Scientist: The target is the phosphagen kinase C-terminal domain of Schistosoma mansoni taurocyamine kinase.

Its sequence is: FIVSTRVRVGRSVEDFLFPTIMSKTDRIKLEQVISGALKGLTGEHAGTYYPLTDMKEEDRKQLVEDHFLFKNDDPVLRDAGGYRDWPVGRGIFHNNSKTFLVWVCEEDHMRIISMQQGGNLAAVYKRLIEGINAIGKSMKFAHSDKYGYITCCPSNLGTSMRASVLLKIPKLSSQPKKLDEICAKYMLQARGLYGEHTESPDGTYDISNKRRLGLTELQAAHEMAEGVAKMIEIEKGL

The starting minibinder is: GERERKAEMQRLLKLGRRLKQRIHAAFIAFYNGPSKDKDLYVAQVVDAGLRFVDVREQYKALE

This is the structural model for those sequences.
Amino acid sequence: FIVSTRVRVGRSVEDFLFPTIMSKTDRIKLEQVISGALKGLTGEHAGTYYPLTDMKEEDRKQLVEDHFLFKNDDPVLRDAGGYRDWPVGRGIFHNNSKTFLVWVCEEDHMRIISMQQGGNLAAVYKRLIEGINAIGKSMKFAHSDKYGYITCCPSNLGTSMRASVLLKIPKLSSQPKKLDEICAKYMLQARGLYGEHTESPDGTYDISNKRRLGLTELQAAHEMAEGVAKMIEIEKGL
Amino acid sequence: GERERKAEMQRLLKLGRRLKQRIHAAFIAFYNGPSKDKDLYVAQVVDAGLRFVDVREQYKALE
Repeated sequence: FIVSTRVRVGRSVEDFLFPTIMSKTDRIKLEQVISGALKGLTGEHAGTYYPLTDMKEEDRKQLVEDHFLFKNDDPVLRDAGGYRDWPVGRGIFHNNSKTFLVWVCEEDHMRIISMQQGGNLAAVYKRLIEGINAIGKSMKFAHSDKYGYITCCPSNLGTSMRASVLLKIPKLSSQPKKLDEICAKYMLQARGLYGEHTESPDGTYDISNKRRLGLTELQAAHEMAEGVAKMIEIEKGL
Repeated sequence: GERERKAEMQRLLKLGRRLKQRIHAAFIAFYNGPSKDKDLYVAQVVDAGLRFVDVREQYKALE
């Protein structure tokens, strides 16, 4: 039932403006700071940084199609300046297995991502925390005691964490009212694989936590895992 | 109808621009302002930012 598990945080580097207002020069400086820290990662987190300016179009398209790389197609964000200087200063870091990734200068300075096939949330979460801590040794993250980590996208306020699974529930997906009820009960969001045409061709959904404020990161991950387990239980009984 | 839907989408784009400008001004004040006022500026970023997220959600619902 669980195809894959993904956990992501947003982070801002102290002393840099948000990507939507920073200068092109500062965008390049930010990329150098972040890619420099990423080059120092070791073991399971070691990998390569790929700037978008140097990326072949077919490679970029494949990464986007495989859901590893961000798009530049949000109309409200575009109109508000979110894609200024595109593609300068943007890029992706990943290890060989693509279980640890960092998006550079998309909506936030960094989106730090841990993911793998299957449902082992504990392993995915641990890899993420270790990666965040390793990156944080060479920079200071913008932070408020009251509001947590400060990001350009405030939908991640507090923990700034999105925990999600890709879940095959073909029977439950044909009962959208029941799916909505379960999502409401466990504070989950369900998204189809394609945005505008919201069809789920094989009953596969991205199921993620809604709550990011008023709870810890561990509590948010646990709440998502409990709701997913319930969805699987119901799917088996259909 | 369709004309009303597209008019609302344009209104949301304009509102999103204004909210992002407010976010940027507050963050510049946070970045450059006195340490004693930094929580005030973060609160302004958060308030305008939450409204910006709502605009993005409303726009997506109309697409």

Colleague: All structures and outcomes here are computed predictions, untested by experiment.

Scientist: In round one, binder H24 hydrogen-bonds to target T20 and rests against T20 and I21. Could you tell me if H24W weakens predicted binding?

Colleague: Yes, it is predicted to bind more weakly. The variant has no reliable placement on the target, so its contacts are unknown. Tryptophan may be too bulky to preserve the hydrogen bond.

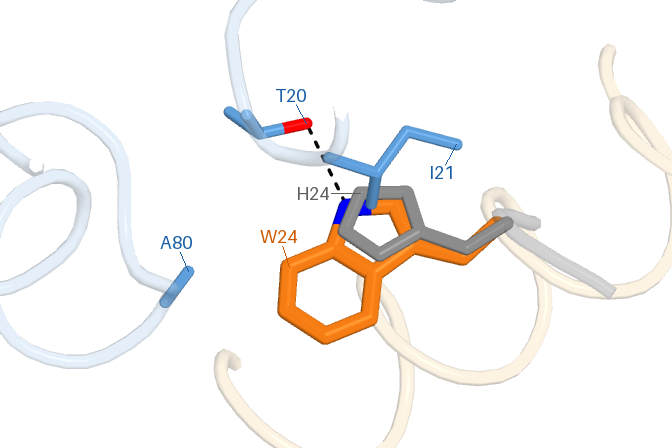
H24W near target T20, I21 and A80, with the old side chain gray, the new one orange and target residues blue. These views use one predicted model apiece and draw its polar contacts as dashes; some don't hold up in repeat predictions, and the text doesn't count them.

Scientist: Is H24L, replacing that same histidine, likely to harm binding?

Colleague: Yes, it is predicted to be harmful, so the starting design remains the parent. Placement is again uncertain, but leucine's side chain cannot hydrogen-bond to target T20, which may explain the result.

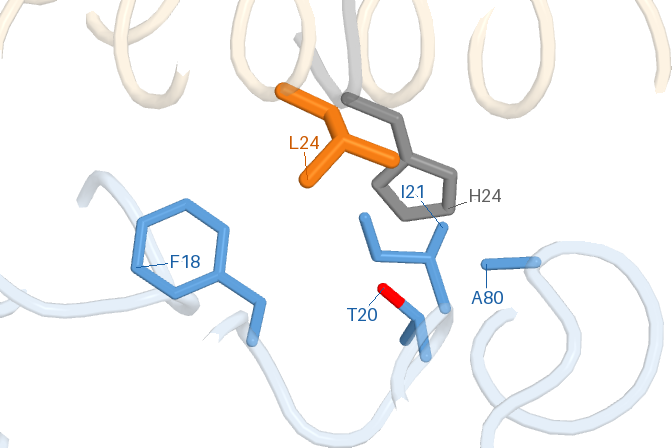
H24L beside target F18, T20, I21 and A80.

Scientist: Binder F27 lies against target L17 and F18. Any binding penalty from F27Y?

Colleague: None; it's a predicted bonus, and this becomes the parent. Y27 keeps target F18 and trades L17 for I150. Binder K20, V45 and L50 also gain contacts with target T20, F18 and P154, respectively. Tyrosine preserves the aromatic ring, and its extra reach may seat the helices better.

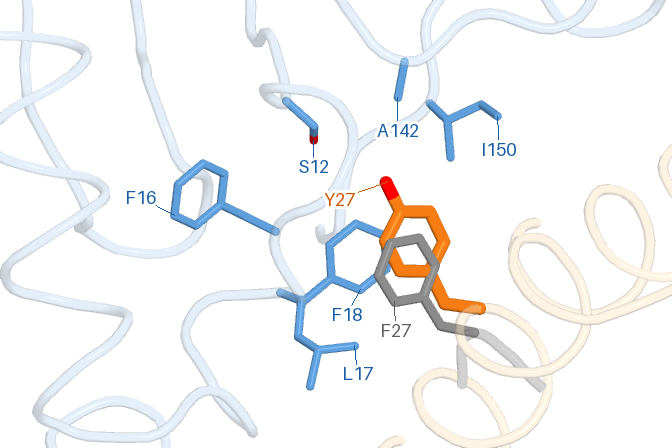
F27Y among target residues including L17, F18 and I150.

Scientist: Does Y27R, replacing that ring against target F18 and I150, leave affinity intact?

Colleague: No, predicted affinity drops sharply, and Y27 stays. No dependable bound arrangement emerges. A flexible, charged side chain probably suits this hydrophobic patch poorly.

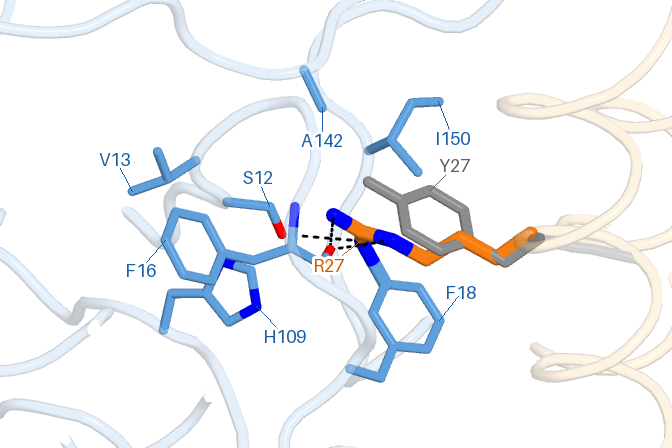
Y27R with target residues including F16, F18 and I150.

Scientist: On the second helix, binder Y59 contacts target P75 and V76. Is Y59I likely to reinforce the interaction?

Colleague: No, it is predicted to undermine it severely. The binder's position becomes uncertain. Perhaps the shorter, branched isoleucine cannot cover proline and valine as a broad ring does.

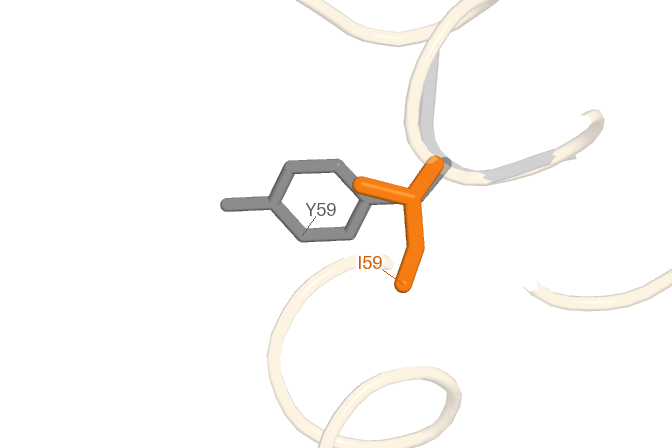
Y59I, with the old binder overlaid on the new pose and no target residue close enough to draw.

Scientist: Binder F52 nestles against target V76, L77 and A80. I wonder whether F52M makes a weaker binder.

Colleague: Yes, far weaker in the prediction, with no trustworthy contacts to inspect. Methionine is also hydrophobic, so the ring's shape and rigidity may be what matters. The parent keeps F52 and Y59.

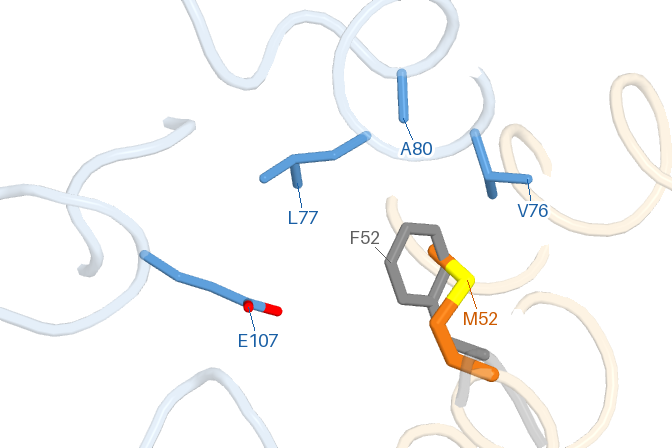
F52M near target V76, L77, A80 and E107.

Scientist: Binder E57, also on the second helix, has no consistent target contact. Is E57M likely to be harmful?

Colleague: Yes, modelled binding suffers, so E57 stays. M57 finds no consistent partner either. Elsewhere, binder V42 loses target S144 and I150, and binder A43 loses target Y147, while binder Y31, D39 and V55 gain contacts. These mixed shifts don't clearly explain the decline.

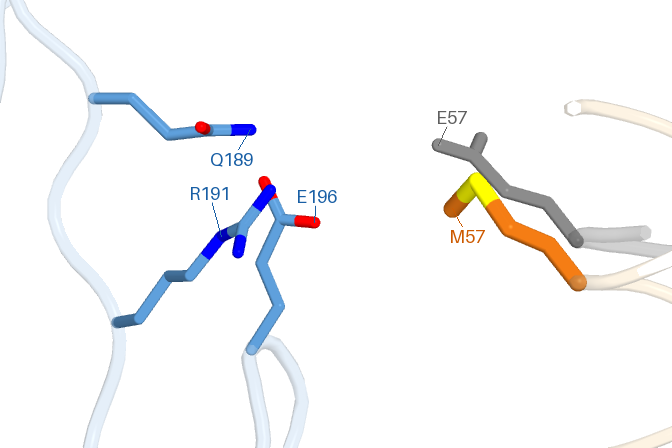
E57M with target Q189, R191 and E196.

Scientist: On the first helix, binder K20 touches target T20 and A80 and forms a salt bridge with E107. Any penalty from K20I?

Colleague: None; there's a slight predicted bonus, making this the parent. I20 keeps both packing contacts without the salt bridge, and binder Y31 gains target L17. Nonpolar packing may matter more than charge here.

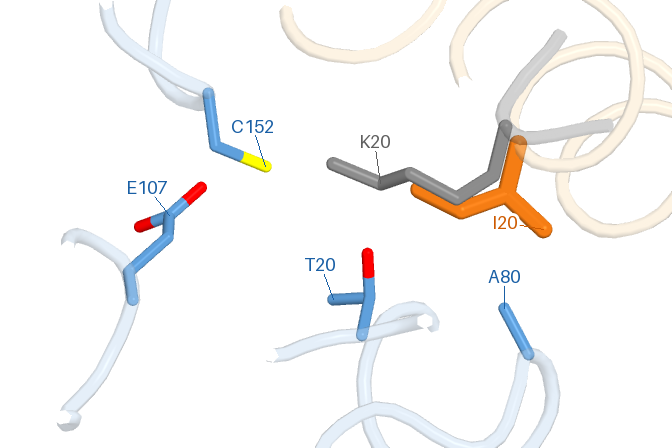
K20I beside target T20, A80, E107 and C152.

Scientist: Binder H24 still hydrogen-bonds to target T20 and leans on T20 and I21. Does H24N leave affinity unchanged?

Colleague: No, predicted affinity actually increases, and N24 joins the parent. It keeps the hydrogen bond and the I21 contact but no longer packs against T20. Binder R17 gains target A80, while binder L50 and F52 lose target P154 and A80, respectively. A compact polar group may make the bond more comfortably than a ring.

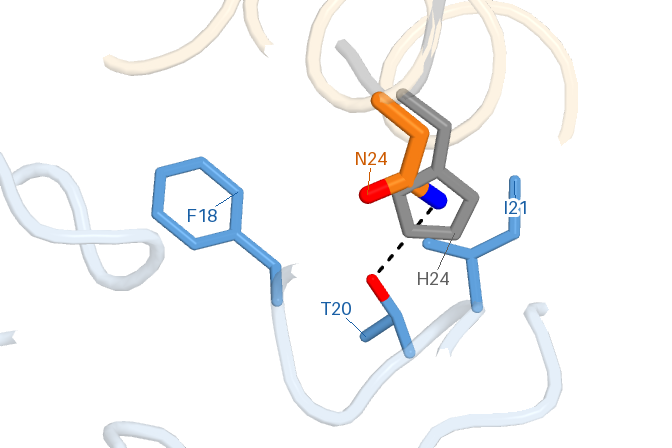
H24N near target F18, T20 and I21.

Scientist: With that asparagine bonded to target T20 and touching I21, is N24D likely to reinforce the interaction?

Colleague: No, predicted binding is left about as is, so N24 stays. D24 keeps both contacts. Binder Y31 loses its hydrogen bond and packing with target D15, while binder I28, L50 and F52 gain contacts. Similar size and a preserved bond to target T20 seem to count more than charge.

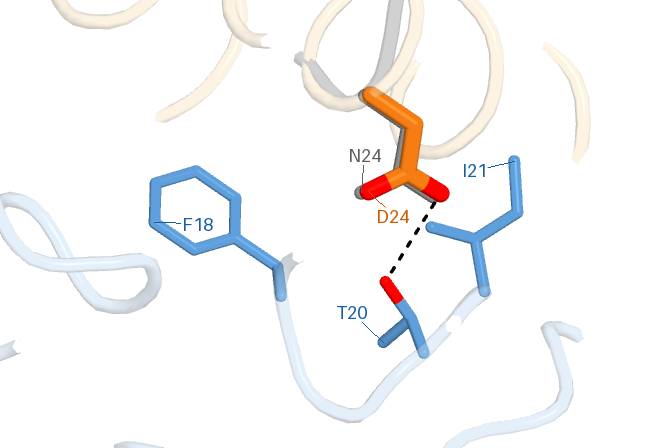
N24D beside target F18, T20 and I21.

Scientist: Might N24L, replacing the same partner of target T20 and I21, make the binder weaker?

Colleague: Yes, it is predicted to be far weaker and is set aside. Its binding geometry is unresolved. Leucine is close to asparagine in size, which points to lost hydrogen bonding and agrees with H24L.

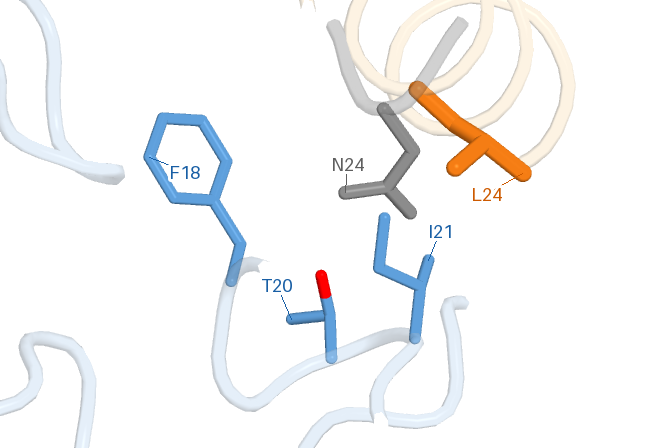
N24L with target F18, T20 and I21.

Scientist: Binder E63, in the loop at the chain's end, only grazes target P75. Is E63W likely to hurt binding?

Colleague: No, it is predicted to be neutral, and the parent keeps E63. W63 makes no lasting target contact. Binder L50 and F52 gain contacts, while binder V46 loses target L157. The terminus is probably too peripheral for a large ring to help.

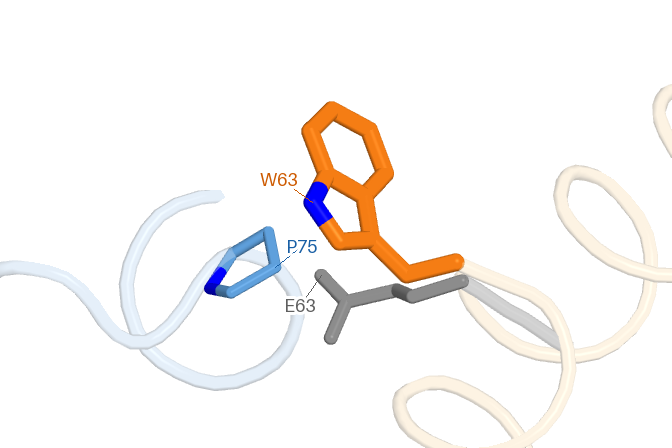
E63W near target P75.

Scientist: Binder I20 touches target T20 and A80. Binder R56 forms salt bridges with target D74 and E107 and lies against V76. Any penalty from I20M/R56H?

Colleague: None; the pair brings a slight predicted bonus and becomes the parent. M20 keeps isoleucine's contacts and adds target C152. H56 lacks the salt bridges but hydrogen-bonds to target D74 and touches D74, V76 and L77. This round alone cannot assign credit to either substitution.

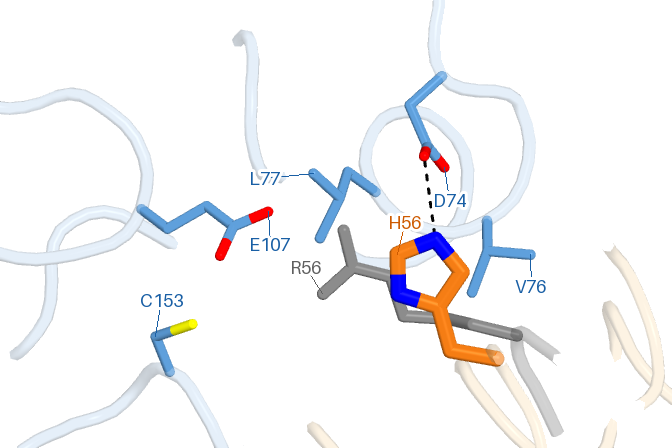
R56H among target D74, V76, L77, E107 and C153.

Scientist: Does H56R, undoing that histidine beside target D74, V76 and L77, leave affinity unchanged?

Colleague: No, computed affinity rises, and this becomes the parent. R56 regains the salt bridges with target D74 and E107 and still touches V76, so its positive charge probably suits this acidic pair. Only I20M now separates this design from the round-nine parent, suggesting that methionine supplies the double substitution's benefit, perhaps by reaching target C152.

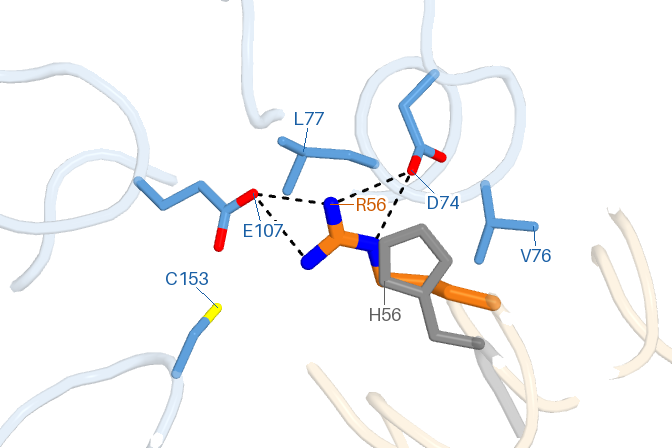
H56R beside target D74, V76, L77, E107 and C153.

Scientist: Is R56Y, replacing the arginine that bridges target D74 and E107, likely to reinforce the interaction?

Colleague: No, it is predicted to undermine it greatly, so R56 stays. Y56 hydrogen-bonds to target D74 and contacts D74 and V76, and binder K60 gains a salt bridge with target D74. Apparently these cannot replace a long, positive side chain engaging both acids.

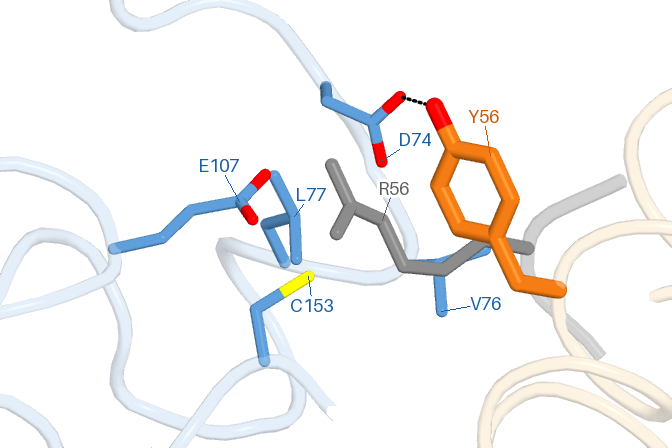
R56Y near target D74, V76, L77, E107 and C153.

Scientist: Which variant ranks highest overall?

Colleague: The one carrying K20M/H24N/F27Y, which has a confidently modelled interface and is predicted to bind far better than the start.

Its sequence is: GERERKAEMQRLLKLGRRLMQRINAAYIAFYNGPSKDKDLYVAQVVDAGLRFVDVREQYKALE

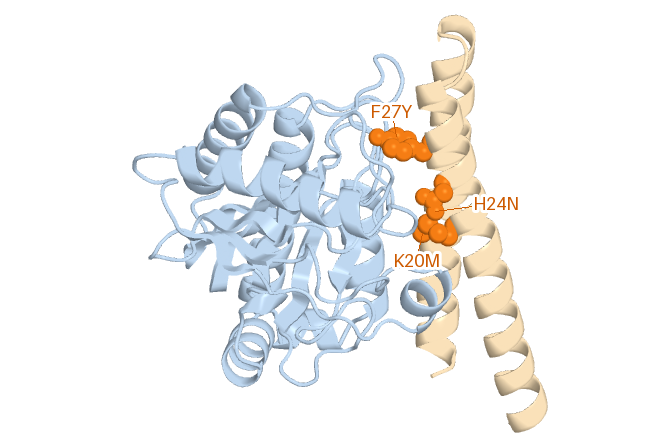
The whole final complex, with the target pale blue, the binder pale orange and the K20M/H24N/F27Y side chains as orange spheres.

Scientist: What does this target want from a binder?

Colleague: On the binder's first helix, the predictions favor a long nonpolar side chain at 20, against target T20, A80 and C152. Position 24 does best with a compact hydrogen-bonding partner for target T20, either asparagine or aspartate. Position 27 favors an aromatic ring, preferably tyrosine, against target F18 and I150.

On the second helix, they favor aromatic rings at 52 and 59, together covering target P75, V76, L77 and A80, and arginine at 56 to pair with target D74 and E107. Other contacts, such as binder R17 with target D79 and binder V42 with target Y147, are present but not probed by substitution.

The predictions argue against leucine or tryptophan at 24, arginine at 27, methionine at 52, isoleucine at 59, and histidine or especially tyrosine at 56. Hydrophobic substitutions outside the steady interface bring no predicted gain: tryptophan at 63 is neutral, and methionine at 57 is harmful.